A tyrosine on a strand, its ring able to meet greasy side chains and its hydroxyl polar ones, was the landmark of this site on the DUF1330 domain-containing protein from Marinomonas mediterranea. Beside it ran a helical stretch mixing glutamates with hydrophobic and small polar residues.

Target sequence: MSVFAVVELTVTDPSWMEKYSENVTPMLLKCGGRYVTATETIDLIEGSDKPQLMGIVEFPSREKAKEFYNSDEYSPYRDARLKGAKCRYLLIDVENGES

The starting design was a 94-residue helical minibinder: DEEEEFEILIRLTRAKLLVLAFLVILEKAFDKISDEDGKKAVKQRKEHLRKFFEALDEFMKNGFDVDEVEELIDKIEEAIEDIFKDARELLKRR

Modelled complex:
Amino acid sequence: MSVFAVVELTVTDPSWMEKYSENVTPMLLKCGGRYVTATETIDLIEGSDKPQLMGIVEFPSREKAKEFYNSDEYSPYRDARLKGAKCRYLLIDVENGES
Amino acid sequence: DEEEEFEILIRLTRAKLLVLAFLVILEKAFDKISDEDGKKAVKQRKEHLRKFFEALDEFMKNGFDVDEVEELIDKIEEAIEDIFKDARELLKRR
Repeated sequence: MSVFAVVELTVTDPSWMEKYSENVTPMLLKCGGRYVTATETIDLIEGSDKPQLMGIVEFPSREKAKEFYNSDEYSPYRDARLKGAKCRYLLIDVENGES
Repeated sequence: DEEEEFEILIRLTRAKLLVLAFLVILEKAFDKISDEDGKKAVKQRKEHLRKFFEALDEFMKNGFDVDEVEELIDKIEEAIEDIFKDARELLKRR
């Protein structure tokens, strides 16, 4: 069962973003991930604390999503992101998107 | 072939994320600038990056020609370098 990694991000210190953008995509792809979207265009319909950016990445399984997130090669980029941004990172099940 | 398409997908994804990163960087710079000419320059740079983002998004949604992707990525890299030049000059004015 595939999953979406749903990431909300509000950047407090952008110094990490260039290297992150340049280096992380191959790591994510190795684990079978693909971007569904990444965007700054977000309309807050209800609630509070609109994130500055959102990304949605589909992984083939929860195990693969966690493999990417916990990998040694990703760790320094993850840690830099956490220091430089307010983040919410969720994995949700996707029953099937086909039909 | 499949290897070439995979490499192009990596490049498109990196370019899209870089454009988003520099839109954030410019937003932070805009908030710090009190000079009206500086604010206008940042606003123009943001608008150029948003047009690049739209073009990348179209390629990812509708398919792409390798030569067109490479040309767009070169333009994006040039625009990013110009942003670095502007940032250095703005910091000297402080």

The binder's first helix lay across the site, from F6 against the target's L29 to K28 at the target's V11 and P14. Its second helix supplied R50, which formed a salt bridge with the target's E40. The structures and binding effects described here, however believable, were all computed and never measured.

Round 1 tried A21P/F84M, which was predicted to be severely damaging. The binder's A21 had rested against the target's M17, while F84, on the third helix, had only grazed the target's E18. The variant could not be placed reliably. Proline lacks the backbone NH that a helix needs, making A21P the likelier cause, although the edits were not separated.

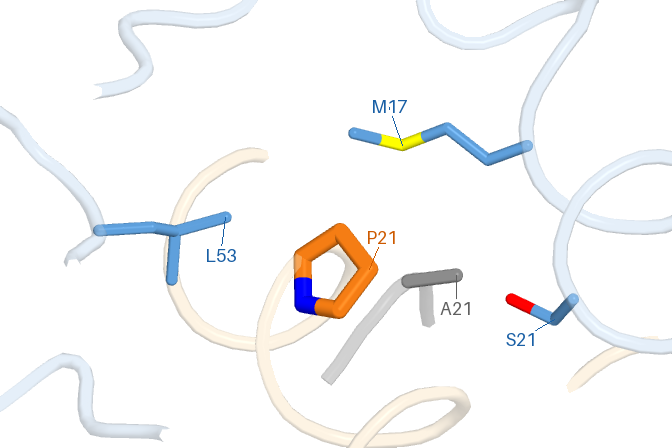
A21P near the target's M17, S21 and L53, with the old side chain in gray, the new one in orange and target residues in blue. In every panel, a dashed line is a polar contact in that particular model; a bond that most other predictions lack is treated as absent in the text.

In round 2, F6W/L17V/L23V was predicted to be damaging. The new W6 still met the target's L29, and V23 made firmer contact with its E40. V17 stayed against the target's S21 and Y35 but lost the hydrogen bond from its backbone to S21, and the binder's E27 came close to the like-charged E40. Either change, or valine's poor fit to helices, could have contributed.

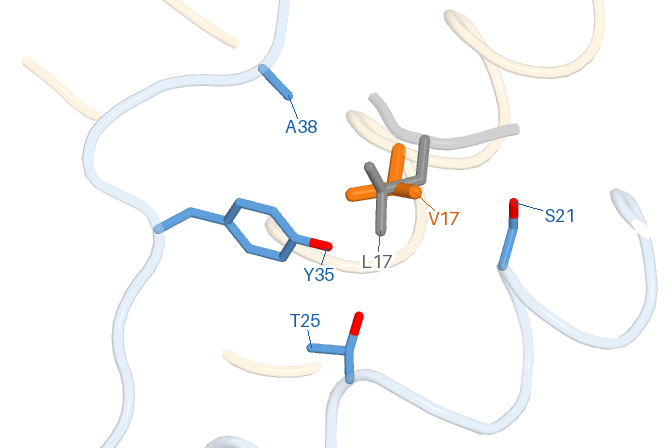
L17V with the target's S21, T25, Y35 and A38.

The prediction for round 3, V24I/I25F/F84W, was damaging. I24 kept valine's contacts with the target's V11, M17, Q52 and L53, and W84 only brushed its E18, as phenylalanine had. F25 largely gave up the hold that isoleucine had on the target's P14. All three side chains grew without finding new partners, but none could be blamed individually.

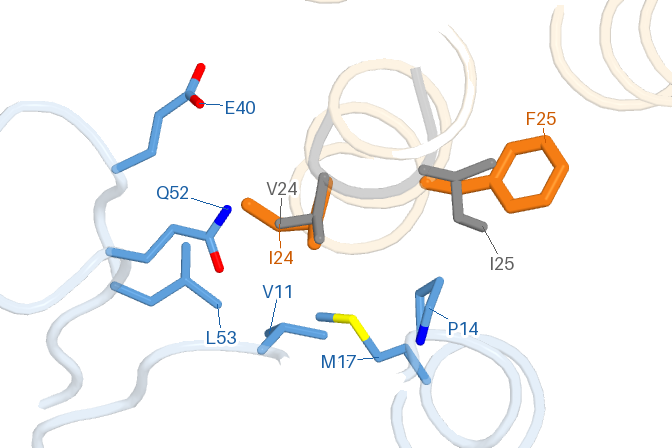
V24I/I25F among the target's V11, P14, M17, Q52 and L53.

Round 4 made the single edit L17Y, predicted to be damaging. Leucine had sat against the target's S21 and Y35, with its backbone hydrogen-bonded to S21. With tyrosine, no dependable binding arrangement emerged. The ring was probably too large for a position so close to the target's surface.

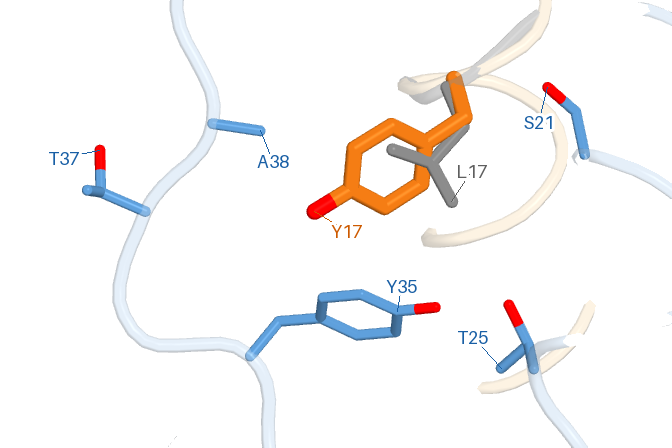
L17Y beside the target's S21, T25, Y35 and A38.

K16I, in round 5, was predicted to be advantageous and became the current lead. Lysine had only skimmed the target's A38, whereas isoleucine settled against its Y35, plausibly a better match of hydrocarbon to aromatic ring. The surroundings rearranged as well. From the binder's second helix, M60 reached Y35, D57 hydrogen-bonded to it and F53 met A38. The binder's T13 and L17 let go of Y35, and L18 left the target's E18.

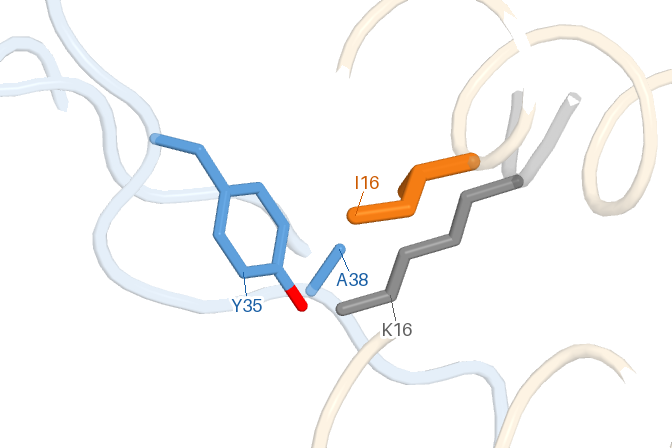
K16I with the target's Y35 and A38.

Round 6 added T13H/M60F/F84K, a combination predicted to be advantageous, and all three edits were carried forward. Threonine had simply leaned on the target's T25, while H13 hydrogen-bonded to it and also reached Y35. F60 replaced methionine's contact with Y35 with an aromatic one. K84 formed a salt bridge with the target's E18, which phenylalanine had hardly reached. Each change made chemical sense, but this round could not divide the credit.

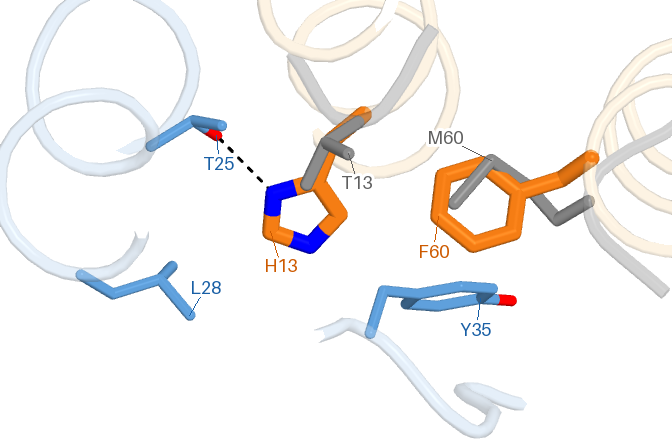
T13H/M60F around the target's T25, L28 and Y35.

Next, round 7 tested E3K/K40R/F53H, which was predicted to be damaging. Binder positions 3 and 40 had no lasting contact with the target before or after. H53 hydrogen-bonded to the backbone of the target's A38 and lay against T39, where phenylalanine had by then only grazed A38. These added contacts did not explain the loss.

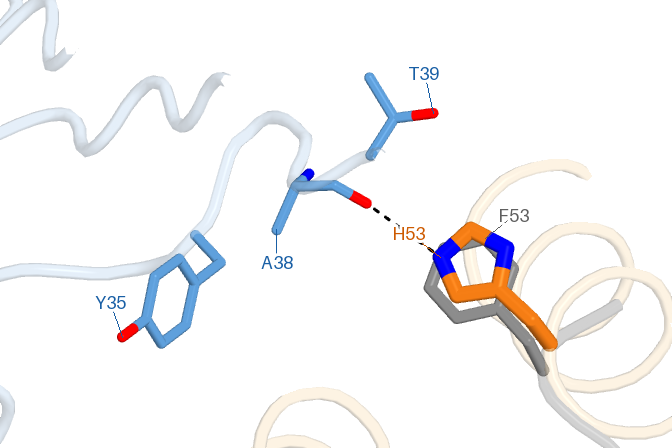
F53H near the target's Y35, A38 and T39.

For A21K in round 8, the predicted effect was strongly damaging. Lysine kept alanine's contact with the target's M17 and added a salt bridge to its E18. However, the binder's L17 lost its backbone hydrogen bond to the target's S21, L20 left A38 and F22 left E18. A long side chain here seemed to displace the helix, costing more than the charge pair returned.

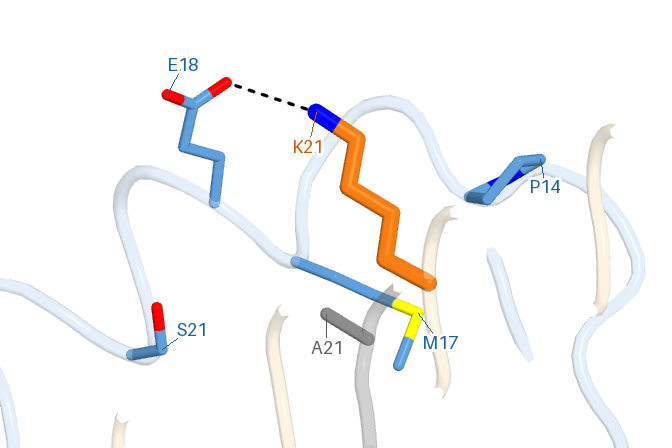
A21K among the target's P14, M17, E18 and S21.

Round 9 paired F53H/A87V and was predicted to be advantageous, so this variant took over as the current lead. H53 again bonded to the backbone of the target's A38, something phenylalanine's ring could not do, and touched T39. The binder's L18 gained the target's E22, and L20 gained its L53. Position 87 stayed clear of the target. The contrast with round 7 suggested that E3K or K40R had hurt, that A87V helped indirectly, or both.

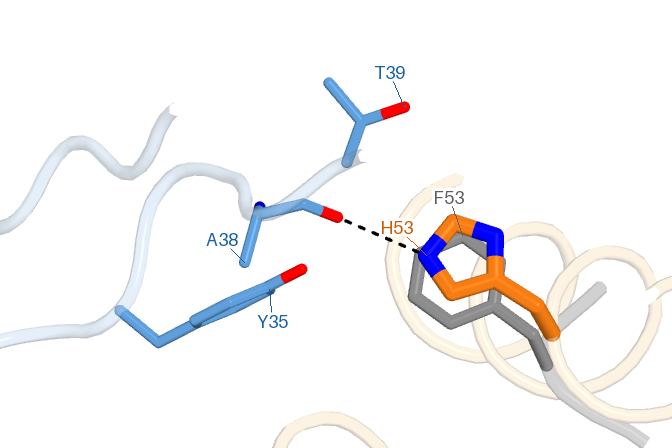
F53H alongside the target's Y35, A38 and T39.

H13R/F60A followed in round 10 and was predicted to be severely damaging. Both original binder rings had lain against the target's Y35, and H13 had also hydrogen-bonded to its T25. The variant yielded no trustworthy complex. Trading one ring for a long charged chain and the other for a methyl group probably stripped Y35 of its cover.

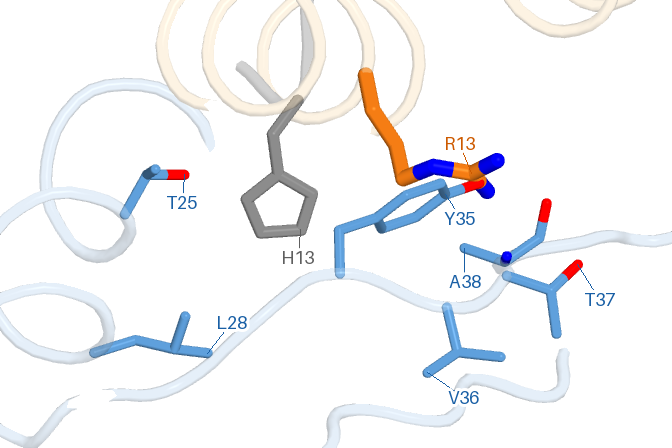
H13R, laid onto the earlier design's pose, with the target's T25, L28 and Y35.

Round 11 brought K28H, predicted to be highly damaging. Lysine had stretched past the target's P14 to hydrogen-bond with the backbone of its V11. With histidine, the binder's placement became uncertain. The shorter, stiffer side chain presumably could not reproduce that reach at the end of the interface.

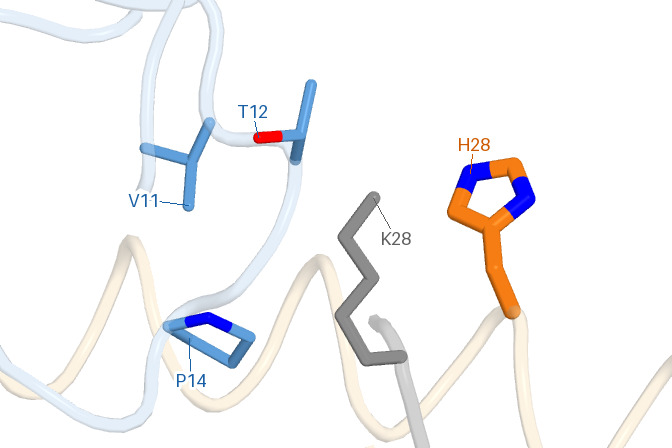
K28H, laid onto the earlier design's pose, by the target's V11, T12 and P14.

In round 12, H53Y was predicted to be tolerated, bringing no clear change, and the current lead kept histidine. Tyrosine preserved the hydrogen bond to the backbone of the target's A38 but dropped the contact with T39. This suggested that the bond mattered more than which polar ring supplied it.

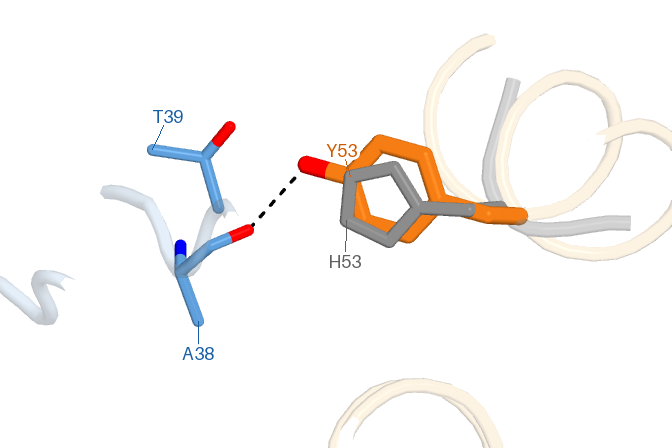
H53Y with the target's A38 and T39.

F22H/R50S, tried in round 13, was predicted to be very damaging. H22 kept little of phenylalanine's contact with the target's E18, and S50, short and uncharged, could not maintain the salt bridge to its E40. The binder's I10 also slipped off the target's T25, and L20 off its L53. The lost charge pair was a plausible cause, though it was not tested alone.

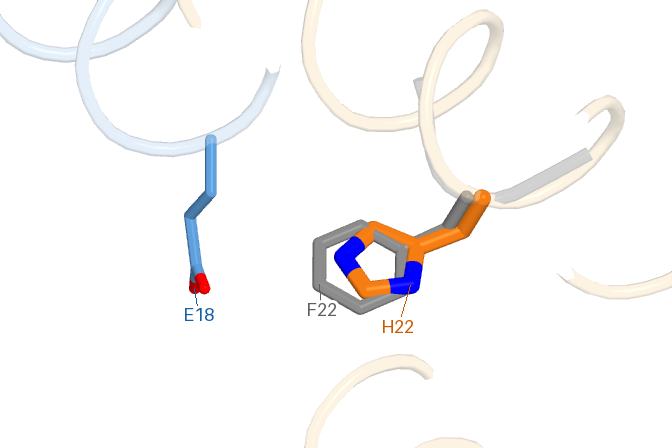
F22H next to the target's E18.

Round 14 introduced L18F, and the prediction was strongly damaging. Phenylalanine met the same target residues as leucine, E18, S21 and E22, while the binder's I10 lost the target's T25. The contacts alone explained little, but a broad, rigid ring may have fitted this polar stretch of helix poorly.

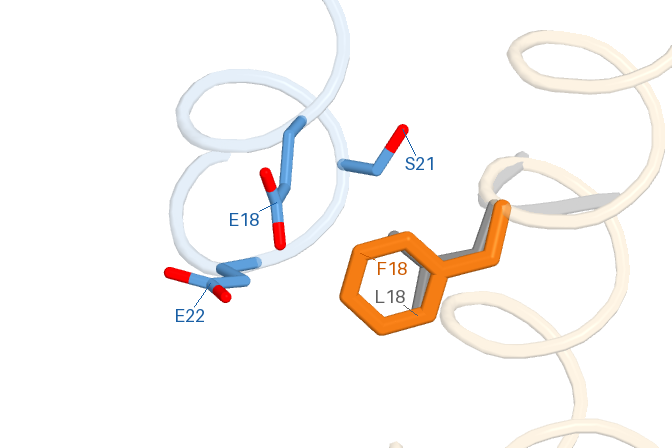
L18F against the target's E18, S21 and E22.

At the same position, round 15's L18Q was predicted to be tolerated, leaving the current lead in place. Of leucine's partners on the target, glutamine kept only S21. The binder's I10 left T25, H13 lost its hydrogen bond there and I16 left Y35, but L9 gained the target's L29 and R34, and H13 gained L29. These shifts apparently balanced out. Together with L18F, this hinted that size and flexibility counted for more here than hydrophobicity.

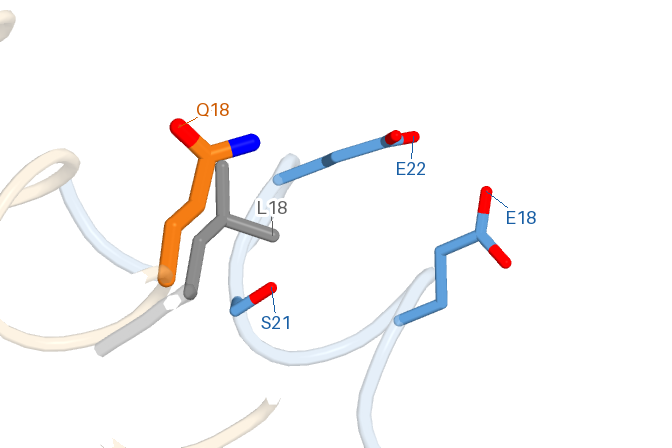
L18Q facing the target's E18, S21 and E22.

K84L was the edit in round 16, predicted to be severely damaging. The salt bridge to the target's E18 vanished, and leucine found no stable partner. The binder shifted on the target, with L17 losing its backbone bond to S21 and L18 coming away from E18 and E22. The lysine therefore appeared to help hold the first helix in position.

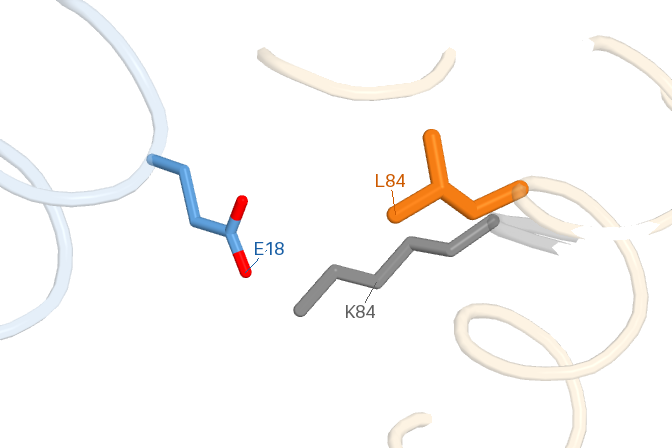
K84L near the target's E18.

Round 17 tested H13L, which was predicted to be highly damaging. Leucine still touched the target's T25 and Y35 but could not hydrogen-bond to T25. The binder's I10 also lost T25, and K28 lost the target's P14. Hydrophobic contact alone seemed insufficient. Since L18Q had shed the same hydrogen bond without a net penalty, histidine's flat shape may have mattered too.

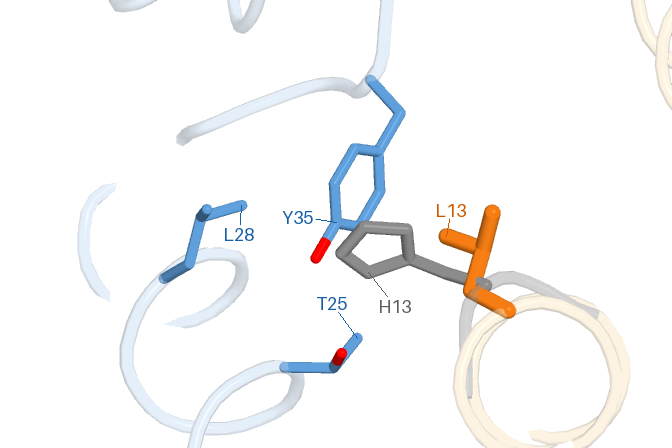
H13L with the target's T25, L28 and Y35.

The best design overall came from round 9 and carried T13H/K16I/F53H/M60F/F84K/A87V. It was predicted to bind far better than the starting design, with a confidently modelled interface.

Final sequence: DEEEEFEILIRLHRAILLVLAFLVILEKAFDKISDEDGKKAVKQRKEHLRKFHEALDEFFKNGFDVDEVEELIDKIEEAIEDIKKDVRELLKRR

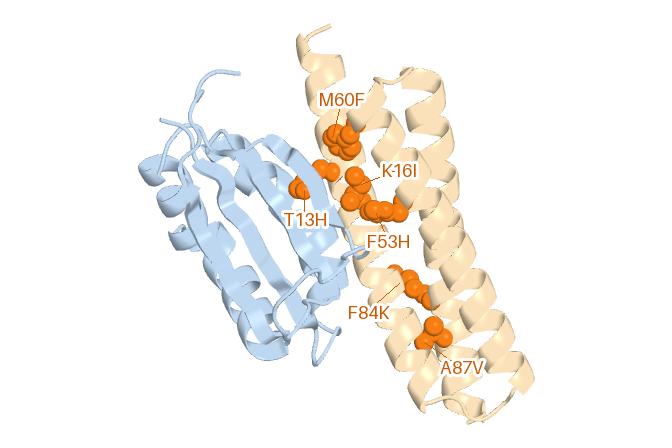
The final complex, with the target in pale blue, the binder in pale orange and side chains that differ from the start as orange spheres.

The predictions favored a binder that surrounded the target's Y35 with hydrophobic and aromatic side chains: isoleucine at binder position 16, phenylalanine at 60 and histidine at 13, which also bonded to the target's T25. Along the first helix, they favored a close fit, with leucine at 17, leucine or glutamine at 18 and a small alanine at 21. The binder's V24 and I25 covered the target's patch around V11, P14 and M17.

Around that core, the preferred designs had polar anchors. Lysine at binder position 84 paired with the target's E18, and lysine at 28 reached the backbone of its V11. Histidine or tyrosine at 53 bonded to the backbone of the target's A38. Arginine at 50 paired with its E40, although that evidence came from a double edit.

The predictions argued against large rings at binder positions 17 and 18, lysine and probably proline at 21, histidine at 28, and leucine at 13 or 84. Even a new salt bridge was predicted to be a poor trade when it appeared to unseat the first helix.